User: A proline sits in a loop of my target, a bacterial HIT-like protein, and an 87-residue minibinder is modelled against it.

Target: MATIFDKILSGEIPCHRVWEDDEHLAFLDIQPRVPGHTLVIPKRPTDYLFDLDDASTAKLWIATKKVATLLKERLDCGRVCVSVVGWEVRHVHVHLFPTNSIADVGLGPIDQAAVAGLTEMGRRLAP

Starting binder: SVEEELDKVGEKLAKEFKKEIKGKKDKKEVEELFEKYFKKMKDEFKKKAAGLSKQEQHELAAMEFSRIVMRLDSIAKEYMKENGIKN

Modelled complex:
Amino acid sequence: MATIFDKILSGEIPCHRVWEDDEHLAFLDIQPRVPGHTLVIPKRPTDYLFDLDDASTAKLWIATKKVATLLKERLDCGRVCVSVVGWEVRHVHVHLFPTNSIADVGLGPIDQAAVAGLTEMGRRLAP
Amino acid sequence: SVEEELDKVGEKLAKEFKKEIKGKKDKKEVEELFEKYFKKMKDEFKKKAAGLSKQEQHELAAMEFSRIVMRLDSIAKEYMKENGIKN
Repeated sequence: MATIFDKILSGEIPCHRVWEDDEHLAFLDIQPRVPGHTLVIPKRPTDYLFDLDDASTAKLWIATKKVATLLKERLDCGRVCVSVVGWEVRHVHVHLFPTNSIADVGLGPIDQAAVAGLTEMGRRLAP
Repeated sequence: SVEEELDKVGEKLAKEFKKEIKGKKDKKEVEELFEKYFKKMKDEFKKKAAGLSKQEQHELAAMEFSRIVMRLDSIAKEYMKENGIKN
């Protein structure tokens, strides 16, 4: 299914390109959470990250590493943090956040009910 | 400024889109309407940015035009969610 990212790939919606290879594009998020917030996407549309085959998965993470390295060098940040979400745009995209502290990442609060339930969850998910 | 003119037309188009999307029944109808408004916004951008250099047009398109299109896309997604239309 087509998404807004297809228009970015076609050039119908211009973007601030950061890096590109034959199968991937990296560009700035237009609604950045931090300076330099960058998206890395495979050019072939796939909705869910974990539906990618192993070869495509490996290529995506190698591309992600290349982009994160470039961001860290050019922006002089402490580290580049990574997330994949995908609820709003159904095209795999890796978020790269150049950060200097945990506060830059925007993690939610600790779920105390989940803490209290750790033993049960551990039993449930045990191999 | 061209930025201010684009913002004004973007707000107008967003209001019109939000009104016209009401009553759309499935994803195909929502997508067709989105494409109609995407074209309208593209035509307005071409007209209002025509006097700018190519670099200025690119920078403005990557920011103002893209922001307005993202807003239209968000309106479409919100409408589909509120009306049980699967994205």

How do they meet?

Expert: That proline is target P14. Binder helices 2 and 3 cover its loop, E12 to H16, and the nearby target helix carrying I4 and K7. All structures and binding outcomes here are computed, not measured.

User: Each step alters the incumbent, the best design so far. The first swap is F65→M in helix 3, where the phenylalanine rests on target I13 and P14. Is the variant a stronger binder or a weaker one?

Expert: Neither; it is predicted to bind about equally, so F65 stays. Methionine keeps I13 and loses P14. Other contacts shift, with binder H58 reaching P14, which may compensate.

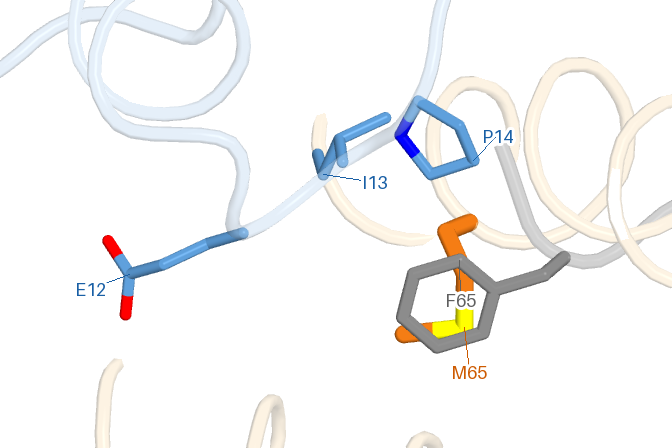
F65→M, with the old side chain gray, the new one orange, and target E12, I13 and P14 blue. Throughout, dashed lines are the polar contacts of just the one model drawn; a bond that most other predictions lack is treated as absent in the text.

User: Binder F38, in helix 2, lies against target K7, E12 and I13. Does F38→R retain less affinity than the incumbent?

Expert: Yes, far less is predicted, and no reliable bound arrangement emerges. A positive charge probably sits poorly beside K7 and the nonpolar I13.

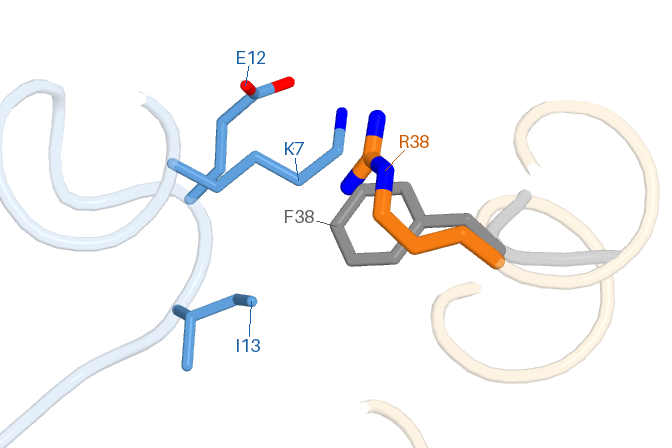
F38→R, overlaid on the earlier design's pose, with target K7, E12 and I13.

User: Tell me whether F38→Y, at that same spot, gains or loses affinity.

Expert: It loses predicted affinity, and its placement is uncertain. Tyrosine adds only a hydroxyl, which may lack room or a hydrogen-bond partner.

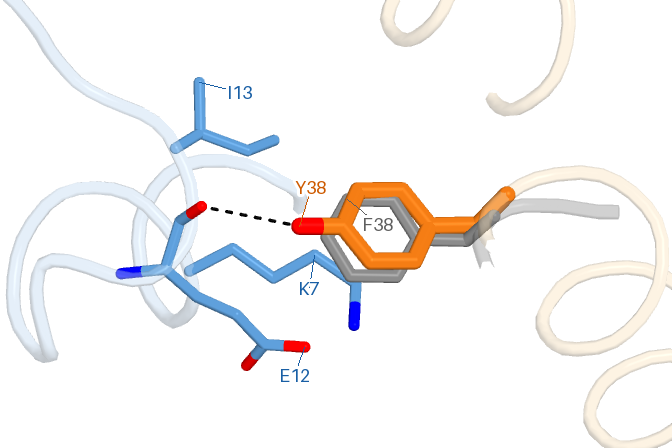
F38→Y beside target K7, E12 and I13.

User: Binder F34, in helix 2, only grazes target I4 and K7. With F34→D, would the complex be more or less stable?

Expert: Less stable, by prediction, with no dependable geometry. Aspartate favors helices poorly and brings charge near I4, so either the fold or the interface could suffer.

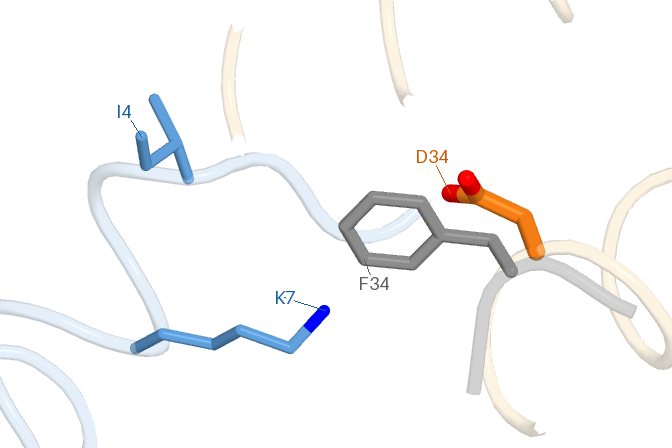
F34→D near target I4 and K7.

User: Binder V69, in helix 3, touches target I13, while binder loop residue N87 brushes target M1, E88 and R90. How does V69→L + N87→Q affect the bound state?

Expert: The modelled bound state is destabilised. The new contacts are unresolved, and neither swap can be blamed alone.

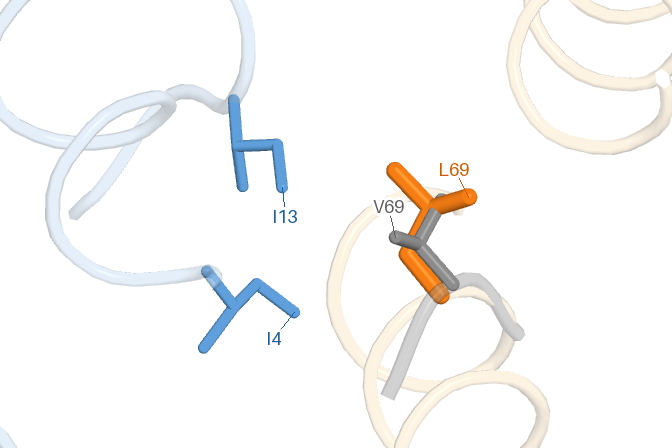
V69→L with target I4 and I13.

User: Binder E35, in helix 2, forms a salt bridge with target K7, and S66, in helix 3, hydrogen-bonds to the backbone of target P14. Does E35→Y + S66→W strengthen binding?

Expert: No, predicted binding gets far weaker, without a settled arrangement. Two polar contacts give way to bulky rings, so lost pairing and crowding are both plausible.

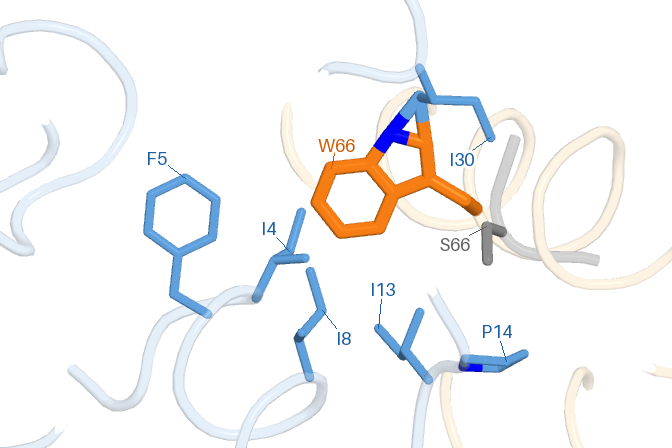
S66→W among target I4, F5, I8, I13, P14 and I30.

User: F38→V replaces the binder ring lying on target K7, E12 and I13. Stronger binder or weaker?

Expert: A far weaker one is predicted, with no trustworthy placement. Valine is nonpolar but probably too short to fill the ring's space.

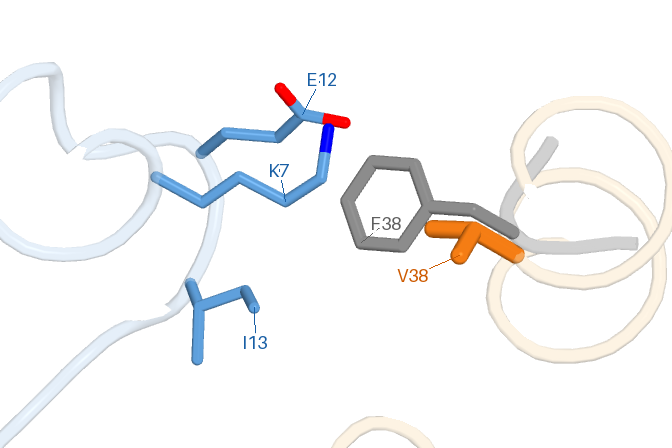
F38→V facing target K7, E12 and I13.

User: In binder helix 3, E59 has no lasting target contact, and A62 sits on target P14, C15 and H16. Does E59→D + A62→V retain less affinity?

Expert: No, it is predicted to hold more and becomes the incumbent. V62 meets the same residues, D59 skims H16, and binder K77 gains a hydrogen bond to the backbone of target E88. Valine may cover the loop more fully, though the pair shares the credit.

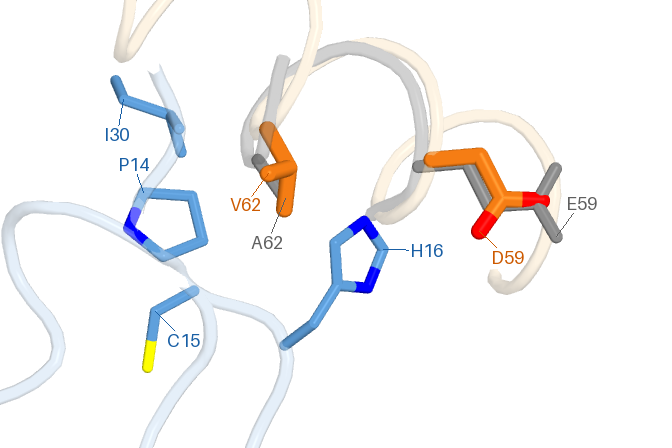
E59→D + A62→V with target P14, C15, H16 and I30.

User: Tell me whether E35→S, at the binder's salt bridge to target K7, gains or loses affinity.

Expert: It loses computed affinity. Serine makes no persistent contact, and binder F38 slips off target E12. The missing charge pair is the likely cost.

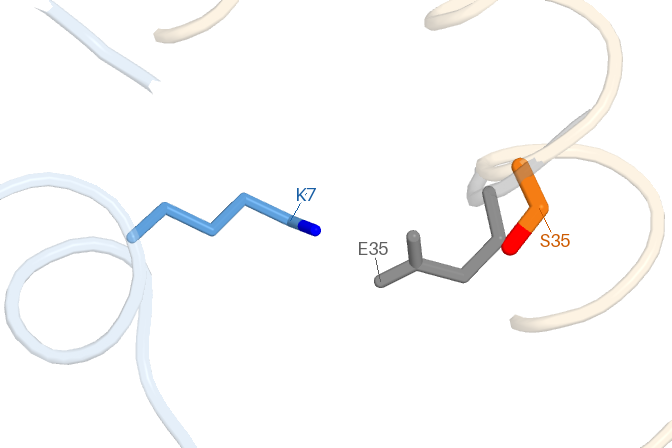
E35→S near target K7.

User: Binder F38 still touches target K7, E12 and I13. If F38→Y goes into this incumbent, is the complex more or less stable?

Expert: Much less stable in the prediction, and its geometry is unclear. The hydroxyl seems unwelcome in both backgrounds.

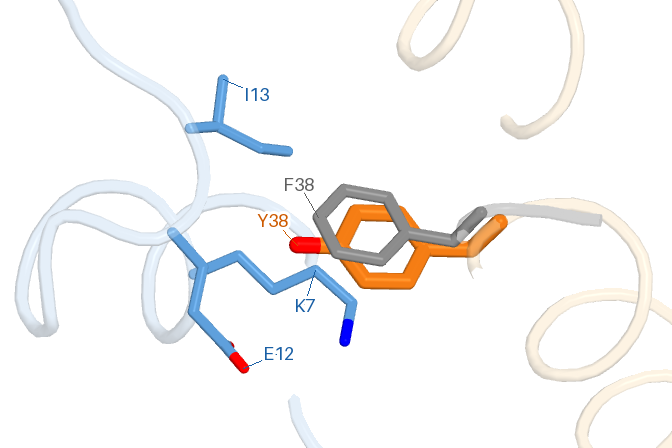
F38→Y alongside target K7, E12 and I13.

User: Binder V62 covers target P14, C15 and H16. How would you characterise the impact of V62→I?

Expert: The modelled bound state is essentially unaltered, so valine stays. Isoleucine touches the same residues, its extra carbon apparently adding little.

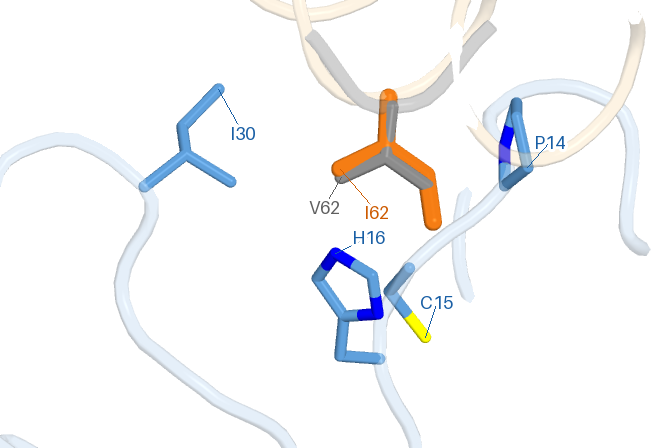
V62→I with target P14, C15, H16 and I30.

User: Binder K27, in helix 2, leans on target M1. Does K27→L strengthen binding?

Expert: Yes, predicted binding strengthens, making this the incumbent. Leucine keeps M1, and its nonpolar side chain plausibly suits methionine better. Elsewhere, binder D59 and M63 settle against target H16 and I30, while the S66 hydrogen bond goes, as do the contacts of binder F38 and M70 with target E12 and I4.

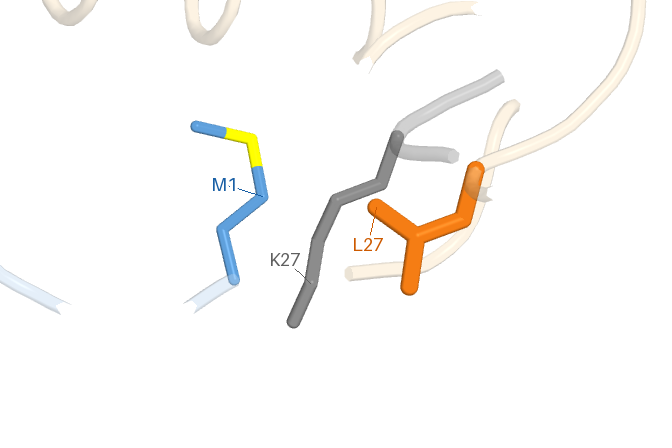
K27→L beside target M1.

User: Binder E31, one turn along, also touches target M1. Is E31→A a stronger binder or a weaker one?

Expert: A weaker one, as modelled. Alanine still touches M1, but contacts shift, and binder D59 and M63 release target H16 and I30. A methyl group may be too small to keep the binder seated the same way.

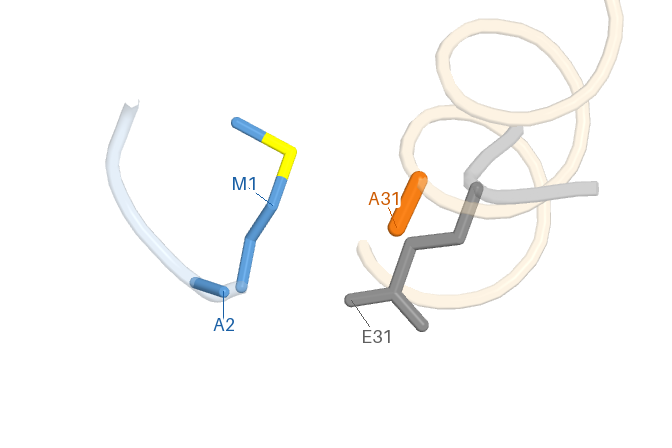
E31→A with target M1 and A2.

User: Binder F38 now contacts target K7 and I13, and V62 contacts target P14, C15 and H16. Does F38→Y + V62→W retain less affinity?

Expert: Yes, far less is expected, and no clear pose forms. Tyrosine already hurts alone, so tryptophan's share is unknown.

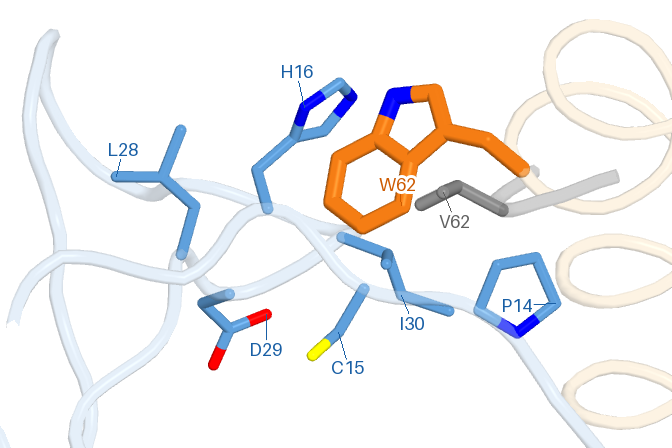
V62→W among target P14, C15, H16, L28, D29 and I30.

User: Does V62→F alone, on that same target loop, gain or lose affinity?

Expert: It loses a great deal of predicted affinity. Its contacts are uncertain, but a rigid ring probably overfills a space that accepts alanine, valine and isoleucine.

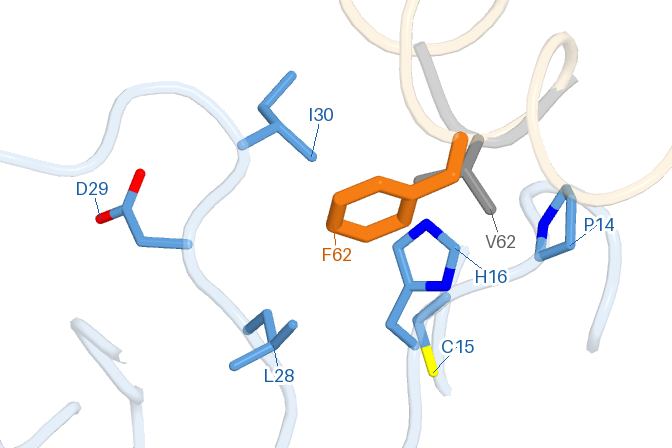
V62→F, overlaid on the earlier design's pose, with target P14, C15, H16, L28, D29 and I30.

User: If E31→I replaces the binder glutamate on target M1, is the complex more or less stable?

Expert: About equally stable by prediction, so E31 stays. Isoleucine touches M1, while binder L27 lets go of it. Taken with alanine, this suggests that size matters more than charge here.

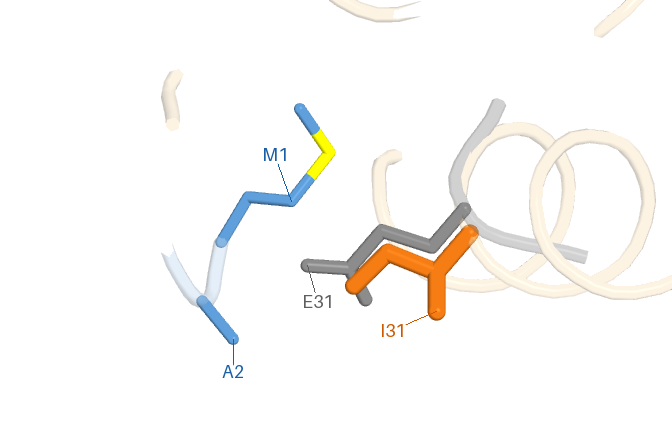
E31→I beside target M1 and A2.

User: Binder E35 pairs with target K7 but also lies near the negative target E12. What does E35→L do to the bound state?

Expert: The computed bound state is severely destabilised, with no reliable placement. Losing the salt bridge probably outweighs any relief from repulsion.

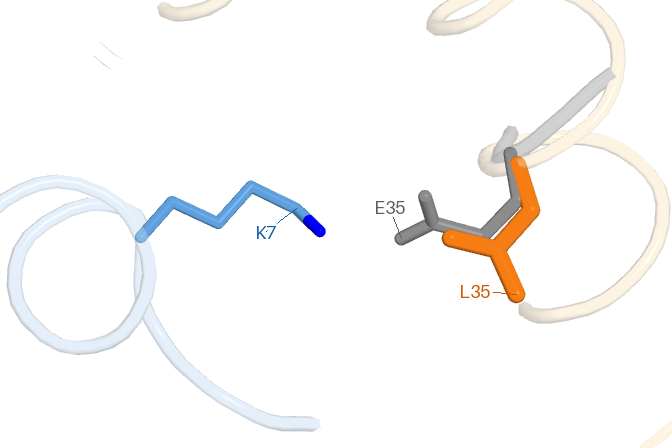
E35→L near target K7.

User: Binder V69 now touches target I4, K7 and I13. Does V69→F strengthen binding?

Expert: Yes, predicted binding strengthens greatly, and this becomes the incumbent. Phenylalanine keeps those contacts and adds target T3, while binder A76 gains target M1 and D59 leaves target H16. The ring probably fills the nonpolar space between the target's helix and loop. Leucine, also larger than valine, fares worse, but it comes with N87→Q on a different incumbent, so shape is only one possible explanation.

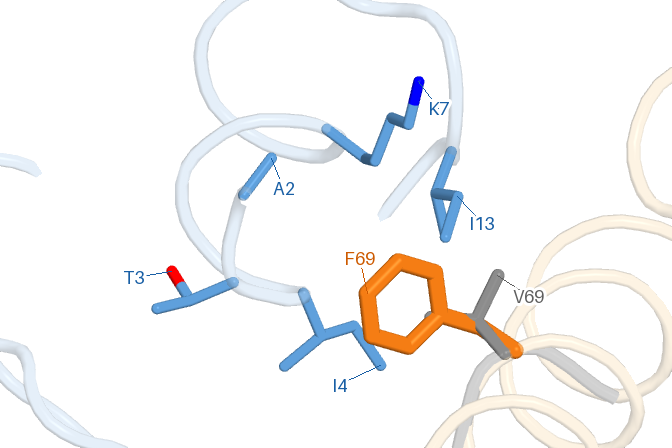
V69→F among target A2, T3, I4, K7 and I13.

User: Which design ranks best overall?

Expert: The one carrying K27→L + E59→D + A62→V + V69→F. It is predicted to bind far better than the start, with a confidently modelled interface.

Its sequence: SVEEELDKVGEKLAKEFKKEIKGKKDLKEVEELFEKYFKKMKDEFKKKAAGLSKQEQHDLAVMEFSRIFMRLDSIAKEYMKENGIKN

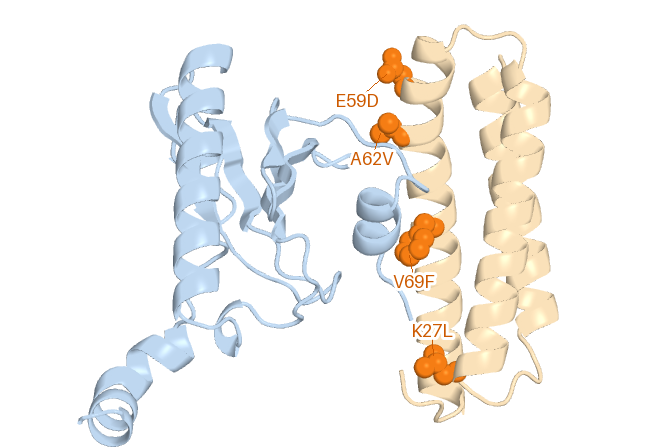
The whole complex, with the target pale blue, the binder pale orange, and side chains differing from the start as orange spheres.

User: What does this target want from a binder?

Expert: The predictions favor phenylalanine at binder positions 38 and 69, both against target I13, with F69 also spanning T3, I4 and K7. At binder position 62 they favor valine or isoleucine over target P14 to H16, as seen alongside D59, while position 65 accepts phenylalanine or methionine. Around target M1, they favor leucine at binder position 27 and glutamate or isoleucine at 31. Binder position 35 does best as glutamate, paired with target K7.

They disfavor arginine, tyrosine or valine at 38, an aromatic ring at 62, aspartate at 34, alanine at 31, and giving up the salt bridge at 35.